# Binder design notes: an antibody Fv against a gliding motility-associated C-terminal domain protein

The target is the gliding motility-associated C-terminal domain-containing protein, from Bacteria.

Target sequence: MLICRIPEGISPNNDGFNDTFELKGYDVKSLKIYNRYGKLVYSSTNYADNWDGRSNNGDKLPVGTYYYHMIYNENAVKTGWVYVNY

Starting antibody, VH and VL: VH: QVQLVQSGAEVKKPGSSVKVSCKASGGTFSGSAISWVRQAPGQGLEWMGWIIPDLDATNYAQKFQGRVIITADESSNTAYMELNSLKSEDTAVYYCAKSDLDEDDDGTTYYPTSFDIWGQGTMVTVSS VL: DIVLTQTPLSLPVSLGDQASISCRSSQSLDLSNGDSALHWYLQKPGQSPKLLIYKASNRASGVPDRFSGSGSGTDFTLKISRVEAEDLGVYFCSQTSPNSLPTFGAGTKLELK

Predicted structure:
């Protein structure tokens, strides 16, 4: 399976493009998303490429940069950022 | 040099839980993974899971998923392993062990390495 | 999971002998940077395991130069050039490949004849 470049942004406006944070090829066991203040706003186990810029409660998150921590490929860890703009 | 000091031996009944602590002295857990590894009497070593306290990230062996909870308290430099629904087969010495984090490629892969420092071990005996 | 197979499981020696212990992995332990994610530990009776060799061939701090590690891919060897009494115990290999959860070999007991 090819590993794709991790997206640097999503645009969850339901136009069929970049609507979710797609991590295809990474086999993500755990994904956590934090806001710029370090607060956890979203988490998922066995991530399904479906984060659309909402918190786990369903609240639409503000436009801006978010930070992820993920566990993938059984035991690999990656951190980075993703920009959300609607 | 960092030392890992574990809580004392425990005797438990089947169906109960145990929580073992692992305190770092002479340093911190910063930039590290803390693993829990157990050894049944006369047997080999079995990795249970790790925590990376800086990230509050945990990963567990499949065998223990749903029964083990690994946590850390950075303010006290202490990691914890809680094992629930104990069975006689869980009788073992439980070790904590510290690993550095390393990168394997151009900054996209990052993982715990060798177990550089081990606690003294905590004997947990499960008997009726 | 990656299975590590150690041979022999028991290795009787006389003091001063050379000793050789094999660890074979069910999958390659090569990392993209050329390192191997294979490590060796000694557990003396009644003690915690102690790191001897990391990344196949690097001696940990304080480990005598009579210990050496070699290998890559799936085949790894730990050698002791002249066995001393303090070397007796159980040797474990372990792997920390990012593509697998960590595992250990079953151990090799180094003991006097």
């Amino acid at each position: 399976m090819l590993i794709c470049r991790i997206p640097e942004g999503i645009s969850p406006n339901n136009d069929g493009f970049n609507d979710t944070f797609e991590l295809k090829g990474y086999d993500v066991k755990s994904l956590k998303i934090y806001n710029r203040y370090g607060k956890l706003v979203y988490s998922s186990t066995n991530y399904a490429d479906n984060w659309d810029g909402r918190s786990n409660n369903g609240d639409k998150l503000p436009v801006g940069t978010y930070y992820y921590h993920m566990i993938y490929n059984e035991n690999a860890v990656k951190t980075g950022w993703v920009y959300v703009n609607y | 040099q960092v030392q890992l000091v574990q809580s004392g031996a425990e005797v438990k009944k089947p169906g109960s839980s145990v929580k073992v602590s692992c305190k770092a002295s002479g340093g911190t857990f910063s930039g590290s993974a803390i693993s829990w590894v157990r050894q049944a009497p006369g047997q080999g070593l079995e990795w249970m899971g790790w925590i990376i306290p800086d990230l509050d990230a945990t990963n567990y062996a499949q065998k223990f998923q749903g029964r083990v909870i690994i946590t850390a308290d950075e303010s006290s430099n202490t990691a914890y392993m809680e094992l629930n629904s104990l069975k006689s087969e869980d009788t073992a010495v439980y070790y904590c062990a510290k690993s550095d984090l390393d990168e394997d490629d151009d900054g996209t892969t990052y993982y715990p390495t060798s177990f550089d420092i081990w606690g003294q071990g905590t004997m947990v005996t499960v008997s009726s | 999971d990656i299975v590590l197979t150690q041979t022999p499981l028991s290795l009787p020696v006389s003091l001063g002998d050379q000793a050789s212990i094999s660890c074979r992995s069910s999958q390659s332990l090569d990392l993209s940077n050329g390192d191997s994610a294979l490590h060796w530990y000694l557990q003396k009776p009644g003690q915690s395991p102690k790191l001897l060799i990391y990344k196949a061939s690097n001696r940990a701090s304080g480990v005598p130069d009579r210990f050496s590690g070699s290998g890559s891919g799936t085949d790894f060897t730990l050698k002791i050039s002249r066995v001393e009494a303090e070397d007796l115990g159980v040797y474990f290999c372990s792997q920390t490949s990012p593509n697998s959860l960590p595992t250990f070999g079953a151990g090799t007991k180094l003991e006097l004849k």

All structures and binding outcomes below were computed, and none has been measured in the lab. Residues are numbered sequentially along each chain.

1. The first design carried the VH change N59D, and it was predicted to bind far more weakly than the starting antibody, which stayed the current lead. VH Asn59 sits in CDR-H2. In the lead its side chain hydrogen-bonded to target Lys29 and Asn75 and to the backbone of target Glu74, and it also packed against target Ile71. With Asp59 the model did not settle on a reliable placement, so no new contacts can be read. Asp is close to Asn in size but negatively charged, and that charge was probably unwelcome near target Glu74.

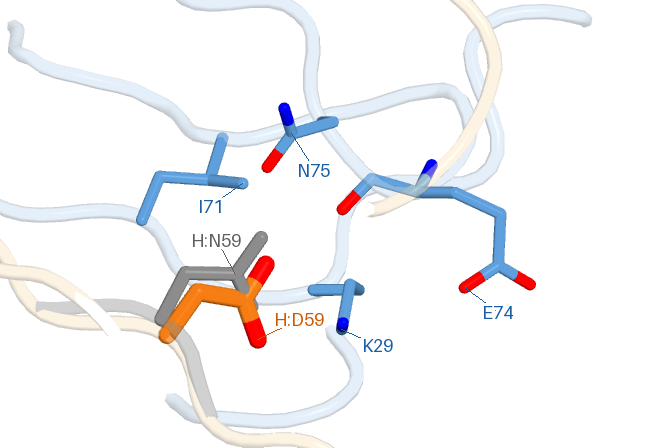
Close-up of VH N59D laid onto the earlier design's pose, with the old side chain in gray, the new one in orange and target Lys29, Ile71, Glu74 and Asn75 in blue. Dashes in these pictures mark polar contacts in a single prediction; a bond that most other predictions lack is treated as absent in the text.

2. The next design joined VH T108A in CDR-H3 with VL S100R in CDR-L3. The pair was expected to hurt binding, and the starting antibody remained the current lead. VH Thr108 had made a backbone hydrogen bond to target Lys78 and packed against the same residue, while VL Ser100 had only light contact with target Asn73, Glu74 and Asn75. Neither new residue was placed with confidence. Ala is smaller than Thr and lacks its hydroxyl, which may have cost contact with Lys78, but this pair alone cannot divide the blame.

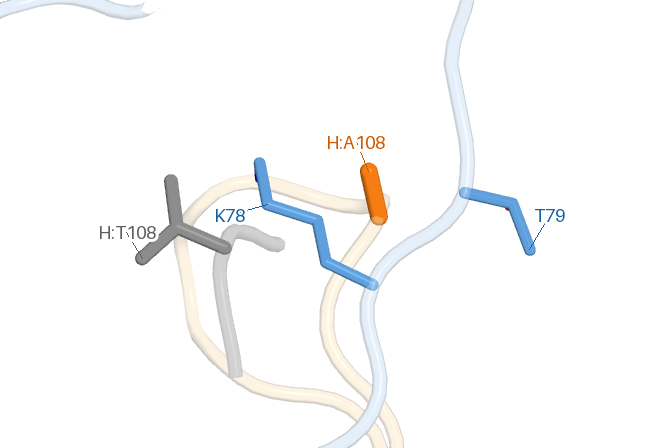
Close-up of VH T108A laid onto the earlier design's pose, with target Lys78 and Thr79.

3. Two CDR-H2 changes came next, VH W50H/A57F. Together they were predicted to diminish binding severely, and the lead did not change. VH Trp50 had packed on target Ile71, Asn75 and Val77 and hydrogen-bonded to Asn75; VH Ala57 had only grazed Ile71. The model gave no dependable position for either replacement. His is smaller and more polar than Trp, so it may have covered the hydrophobic Ile71 and Val77 less well, though the effect of Phe57 was not separated from it.

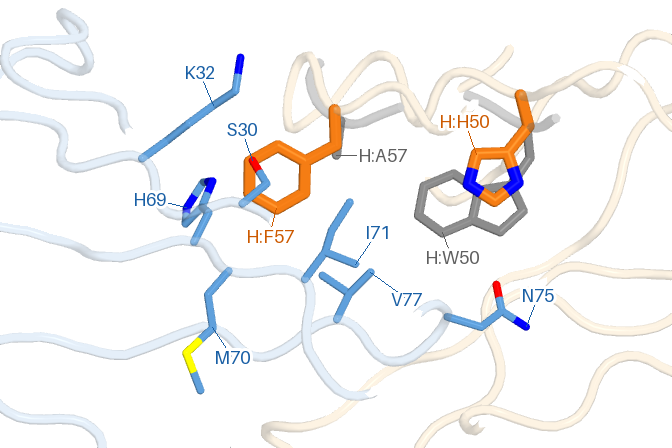
Close-up of VH A57F and W50H, with target Ser30, Lys32, His69, Met70, Ile71, Asn75 and Val77.

4. VL S100R was then tried alone, and the modelled interaction was essentially unchanged. The starting antibody was kept as the current lead. Arg100 touched target Asn73, Glu74 and Asn75 as lightly as Ser100 had. Nearby, VL Ser97 gained a backbone hydrogen bond to target Asn75, while VH Trp50 lost its packing on that residue. The near-even result suggests that this position tolerates Arg, and that T108A accounted for most of the loss in the earlier pair.

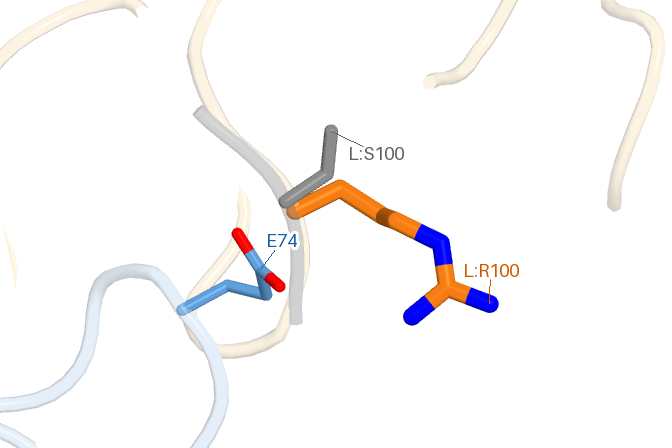
Close-up of VL S100R, with target Glu74.

5. VH T109K/VL L101Y changed one residue in CDR-H3 and one in CDR-L3. This design was predicted to bind much more weakly, leaving the lead in place. VH Thr109 had hydrogen-bonded to target Tyr72, and VL Leu101 had packed on target Asn75. Neither Lys109 nor Tyr101 was modelled in a trustworthy position. Lys109 brought a positive charge to a region that includes target Lys78, a plausible source of repulsion, but the two changes were not tested apart.

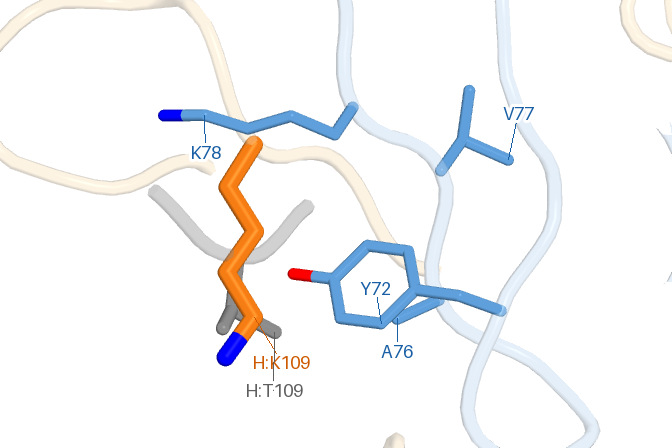
Close-up of VH T109K, with target Tyr72, Ala76, Val77 and Lys78.

6. With VH T108Y, the modelled interaction got weaker, and the starting antibody was still the current lead. Thr108 had contacted target Lys78 through a backbone hydrogen bond and through packing. Tyr108 lost both and instead formed a backbone-to-backbone hydrogen bond with target Thr79. The much larger aromatic side chain may have fitted this spot less well than compact Thr, so the new bond did not make up for what was lost.

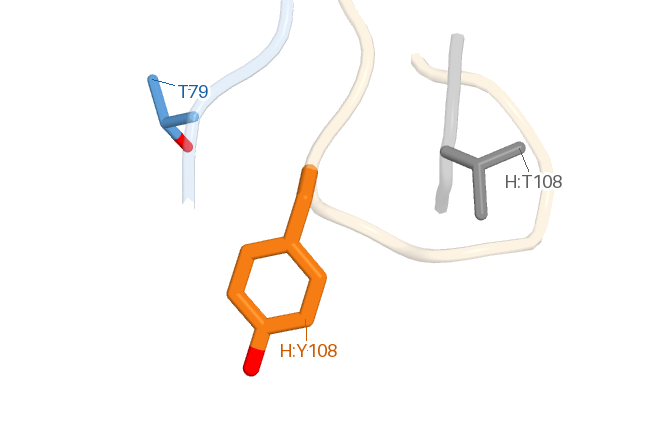
Close-up of VH T108Y, the old binder laid onto the new pose, with target Thr79.

7. VH Y111L/VL S97R was predicted to bind more tightly, and this design became the current lead. Neither change built an obvious new contact of its own: VH Leu111 brushed target Asn75 much as Tyr111 had, and VL Arg97 lost the slight touch that Ser97 had made there. The gains lay nearby in CDR-H3, where VH Thr108 formed a backbone-to-backbone hydrogen bond with target Thr79 and VH Tyr110 packed on Thr79. Other contacts disappeared: VH Trp50 packing on Asn75, the VH Thr109 hydrogen bond to Tyr72, and one backbone bond from VL Pro98 to Ala76. A small shift of CDR-H3 might explain the benefit, but the contacts do not settle it, nor show which change mattered.

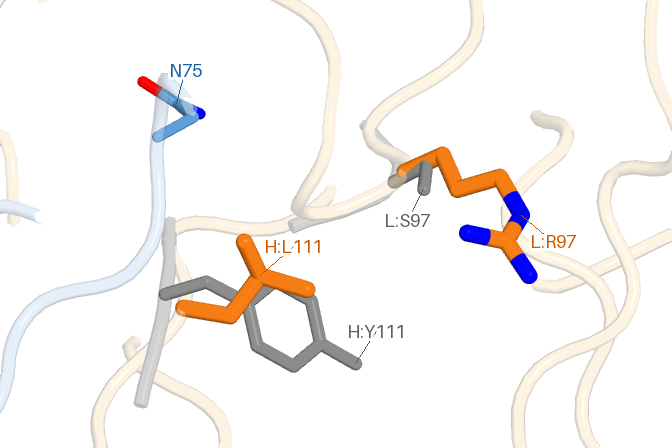
Close-up of VH Y111L and VL S97R, with target Asn75.

8. On the new lead, VH T109R was expected to hurt binding, so it was not carried forward. In this lead Thr109 packed on target Tyr72 and hydrogen-bonded to target Lys78. Arg109 kept the packing but lost the bond to Lys78, while VH Trp50 regained its packing on Asn75. A positively charged side chain beside Lys78 was probably unfavorable, which also fits the poor result of the design containing Lys109.

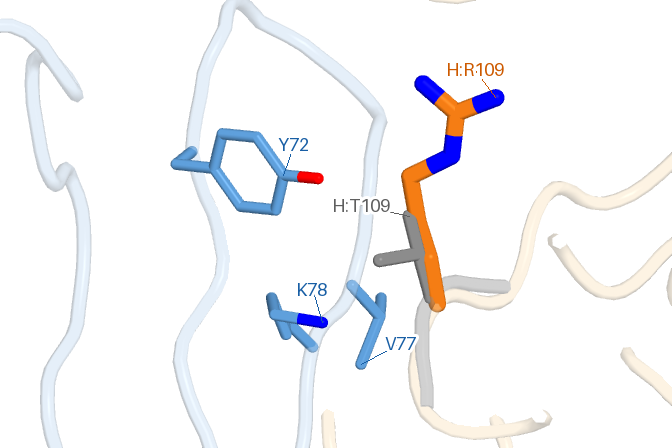
Close-up of VH T109R, with target Tyr72, Val77 and Lys78.

9. VL N99L, in CDR-L3, was predicted to weaken binding greatly, and the lead was unchanged. Asn99 had only skimmed target Asn73 and Glu74. Leu99 actually made more contact, packing on Asn73 and forming a backbone-to-backbone hydrogen bond with it, but VL Leu101 lost its packing on target Asn75. A greasy side chain is a poor match for polar Asn73 and charged Glu74, which may be why the extra contact did not pay.

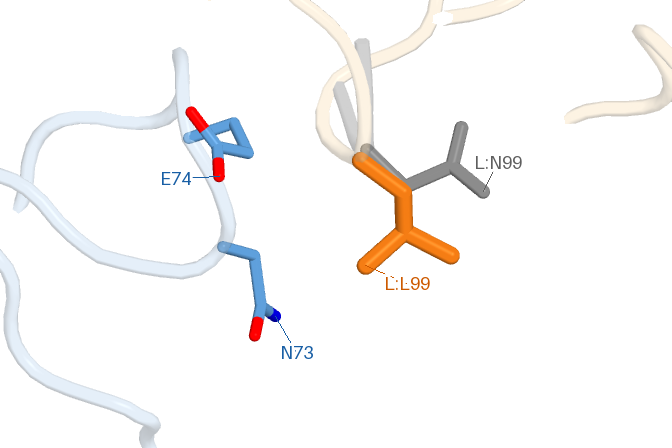
Close-up of VL N99L, with target Asn73 and Glu74.

10. VH Y110H/VL N99Y fared badly too: its modelled interaction was far weaker, and the current lead stood. VH His110 kept the backbone-to-backbone hydrogen bond with target Val77 and the packing on it, but lost the packing on Thr79. VL Tyr99 packed on target Tyr72 and Ala76, and several CDR-H2 residues gained contacts, including VH Ala57 on Ile71. Against that, VL Pro98 lost its backbone bond to Asn75. His is smaller and more polar than Tyr, which could explain the lost packing, but the total drop belongs to both changes together.

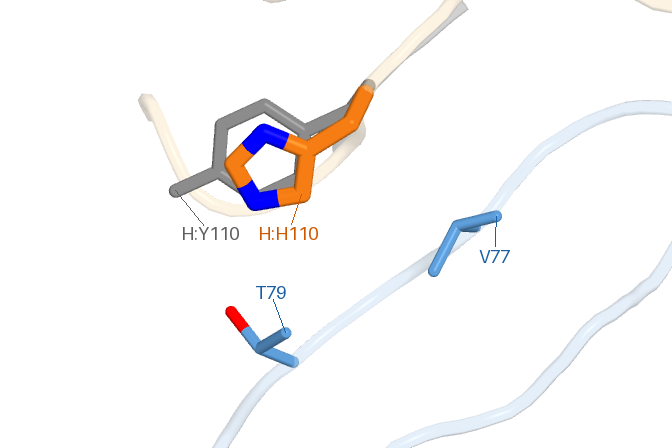
Close-up of VH Y110H, with target Val77 and Thr79.

11. VH A57L, in CDR-H2, was predicted to boost binding and became the current lead. Ala57 had made no lasting contact with the target, whereas Leu57 packed on target His69, Ile71 and Val77. The only loss listed was the packing of VH Tyr110 on Thr79. The larger hydrophobic side chain probably helped by covering Ile71 and Val77, which are hydrophobic themselves.

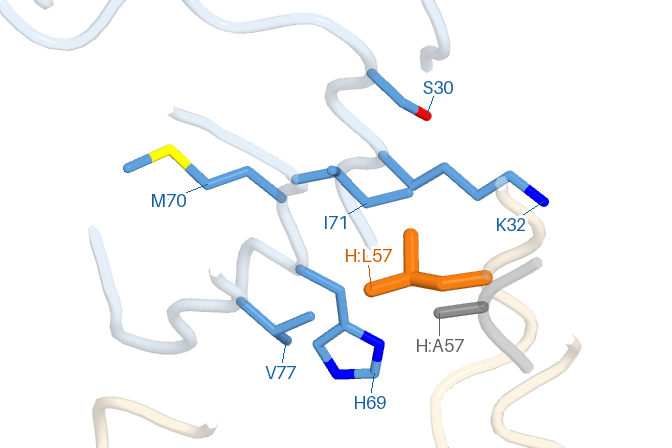
Close-up of VH A57L, with target Ser30, Lys32, His69, Met70, Ile71 and Val77.

12. VH L57M/VL P102Y was predicted to bind far more weakly than this lead, which was retained. Met57 still packed on target His69 and Ile71 and added Lys32 and Met70, but it gave up Val77. In CDR-L3, VL Tyr102 packed on target Asn75, where Pro102 had barely reached, while neighboring VL Leu101 lost its packing on the same residue. One contact may simply have displaced the other, and the pair does not show which change did the damage.

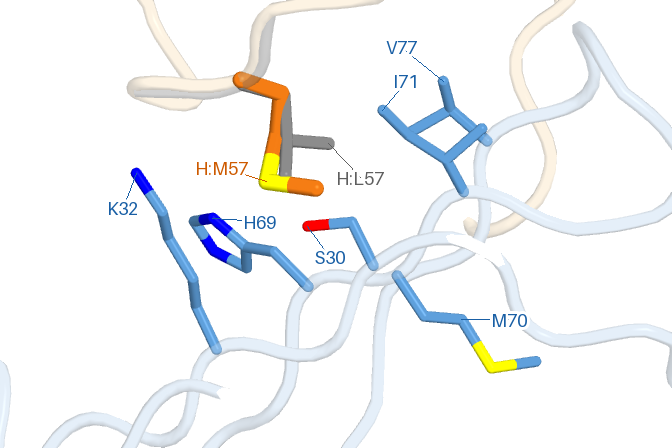
Close-up of VH L57M, with target Ser30, Lys32, His69, Met70, Ile71 and Val77.

13. VH L55I, also in CDR-H2, was expected to diminish binding, and the lead was kept. Ile55 preserved everything Leu55 had done: a backbone hydrogen bond to target His69 and packing on His69 and Thr79. VH Leu57 even gained packing on Lys32 and Met70. Leu and Ile are equal in size and both hydrophobic, so the listed contacts do not explain the decline.

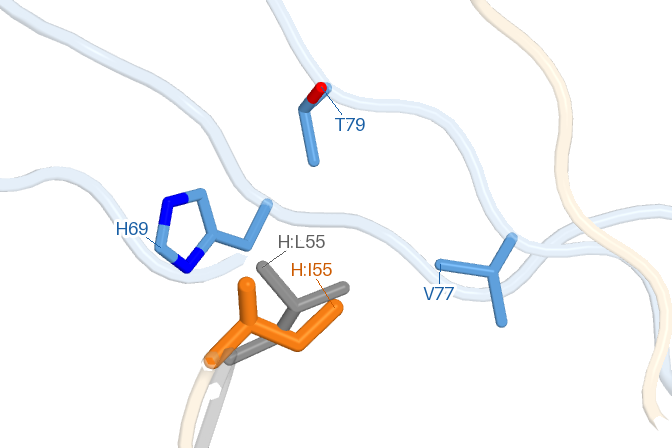
Close-up of VH L55I, with target His69, Val77 and Thr79.

14. VH Y110F was predicted to hurt binding badly, and the current lead held. Tyr110 had packed on target Val77 and shared a backbone-to-backbone hydrogen bond with it. Phe110 was not placed reliably by the model. Phe keeps the aromatic ring and lacks only the hydroxyl, so that group may matter, yet no target contact from it was listed and the cause remains open.

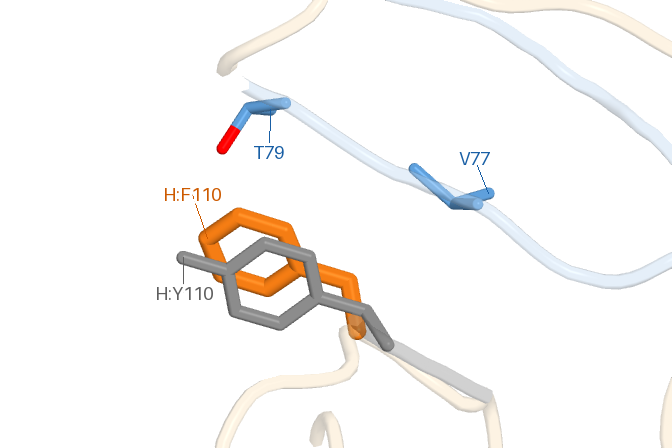
Close-up of VH Y110F laid onto the earlier design's pose, with target Val77 and Thr79.

15. VH Y110R/VL S100N brought another large predicted loss of binding, and the lead was not replaced. VH Arg110 kept the backbone-to-backbone hydrogen bond with target Val77 but no longer packed on it. VL Asn100 still lightly touched Glu74 and Asn75, though not Asn73. VH Trp50, Ile52 and Leu57 each gained a packing contact, while VL Pro98 lost its backbone bond to Asn75. A charged side chain is a poor substitute for an aromatic one against hydrophobic Val77, a likely contributor, although the changes came as a pair.

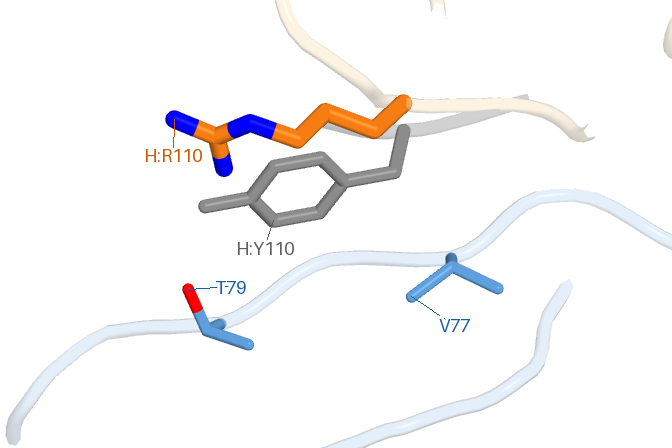
Close-up of VH Y110R, with target Val77 and Thr79.

The best design overall was therefore the one carrying VH A57L/Y111L and VL S97R, predicted to bind far more tightly than the starting antibody.

Final antibody, VH and VL: VH: QVQLVQSGAEVKKPGSSVKVSCKASGGTFSGSAISWVRQAPGQGLEWMGWIIPDLDLTNYAQKFQGRVIITADESSNTAYMELNSLKSEDTAVYYCAKSDLDEDDDGTTYLPTSFDIWGQGTMVTVSS VL: DIVLTQTPLSLPVSLGDQASISCRSSQSLDLSNGDSALHWYLQKPGQSPKLLIYKASNRASGVPDRFSGSGSGTDFTLKISRVEAEDLGVYFCSQTRPNSLPTFGAGTKLELK

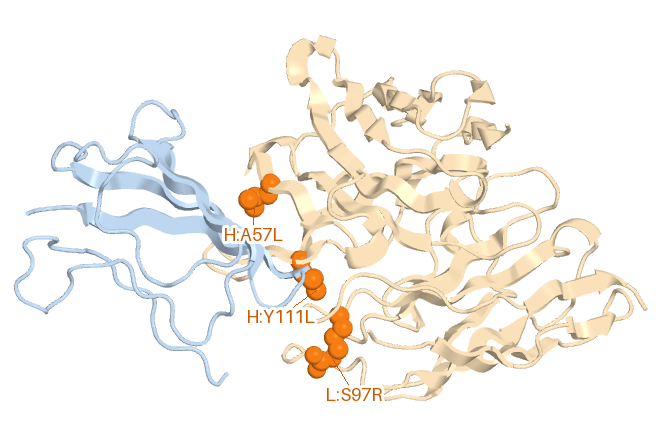
The whole final complex, with the target in pale blue, the binder in pale orange and the side chains that differ from the start shown as orange spheres.

**What this target wants from a binder**

The predictions favor a hydrophobic CDR-H2 set against target His69, Ile71, Val77 and Thr79. At VH 57, Leu was better than Ala; Met and Phe appeared only in losing pairs, so their own effects are uncertain. Leu was also preferred over Ile at VH 55, for reasons the contacts do not reveal. Trp50 is best kept, with the caution that His was tried there only alongside another change. Among these residues, VH Asn59 supplies the polar contacts to Lys29, Glu74 and Asn75, and a negative charge there is best avoided.

In CDR-H3, the predictions favor small, polar Thr at VH 108 and 109. Tyr at 108 was worse, and Ala probably was too. At 109, long positively charged side chains near target Lys78 are to be avoided: Arg lost alone and Lys lost in a pair. VH 110 calls for Tyr, since Phe alone, and His and Arg in pairs, all came out far worse. The backbone bond to Val77 was not enough by itself, because it survived in both the His and Arg designs.

The light chain adds contacts around target Asn75 through VL Pro98 and Leu101. VL 99 is best left as Asn: Leu was harmful alone, and Tyr was part of a losing pair. VL 100 looks more forgiving, as Arg made little difference. Leu at VH 111 and Arg at VL 97 are worth keeping together, since their separate contributions are unknown. More contact was not always better, so a new side chain should suit its target neighbors without disturbing the contacts beside it.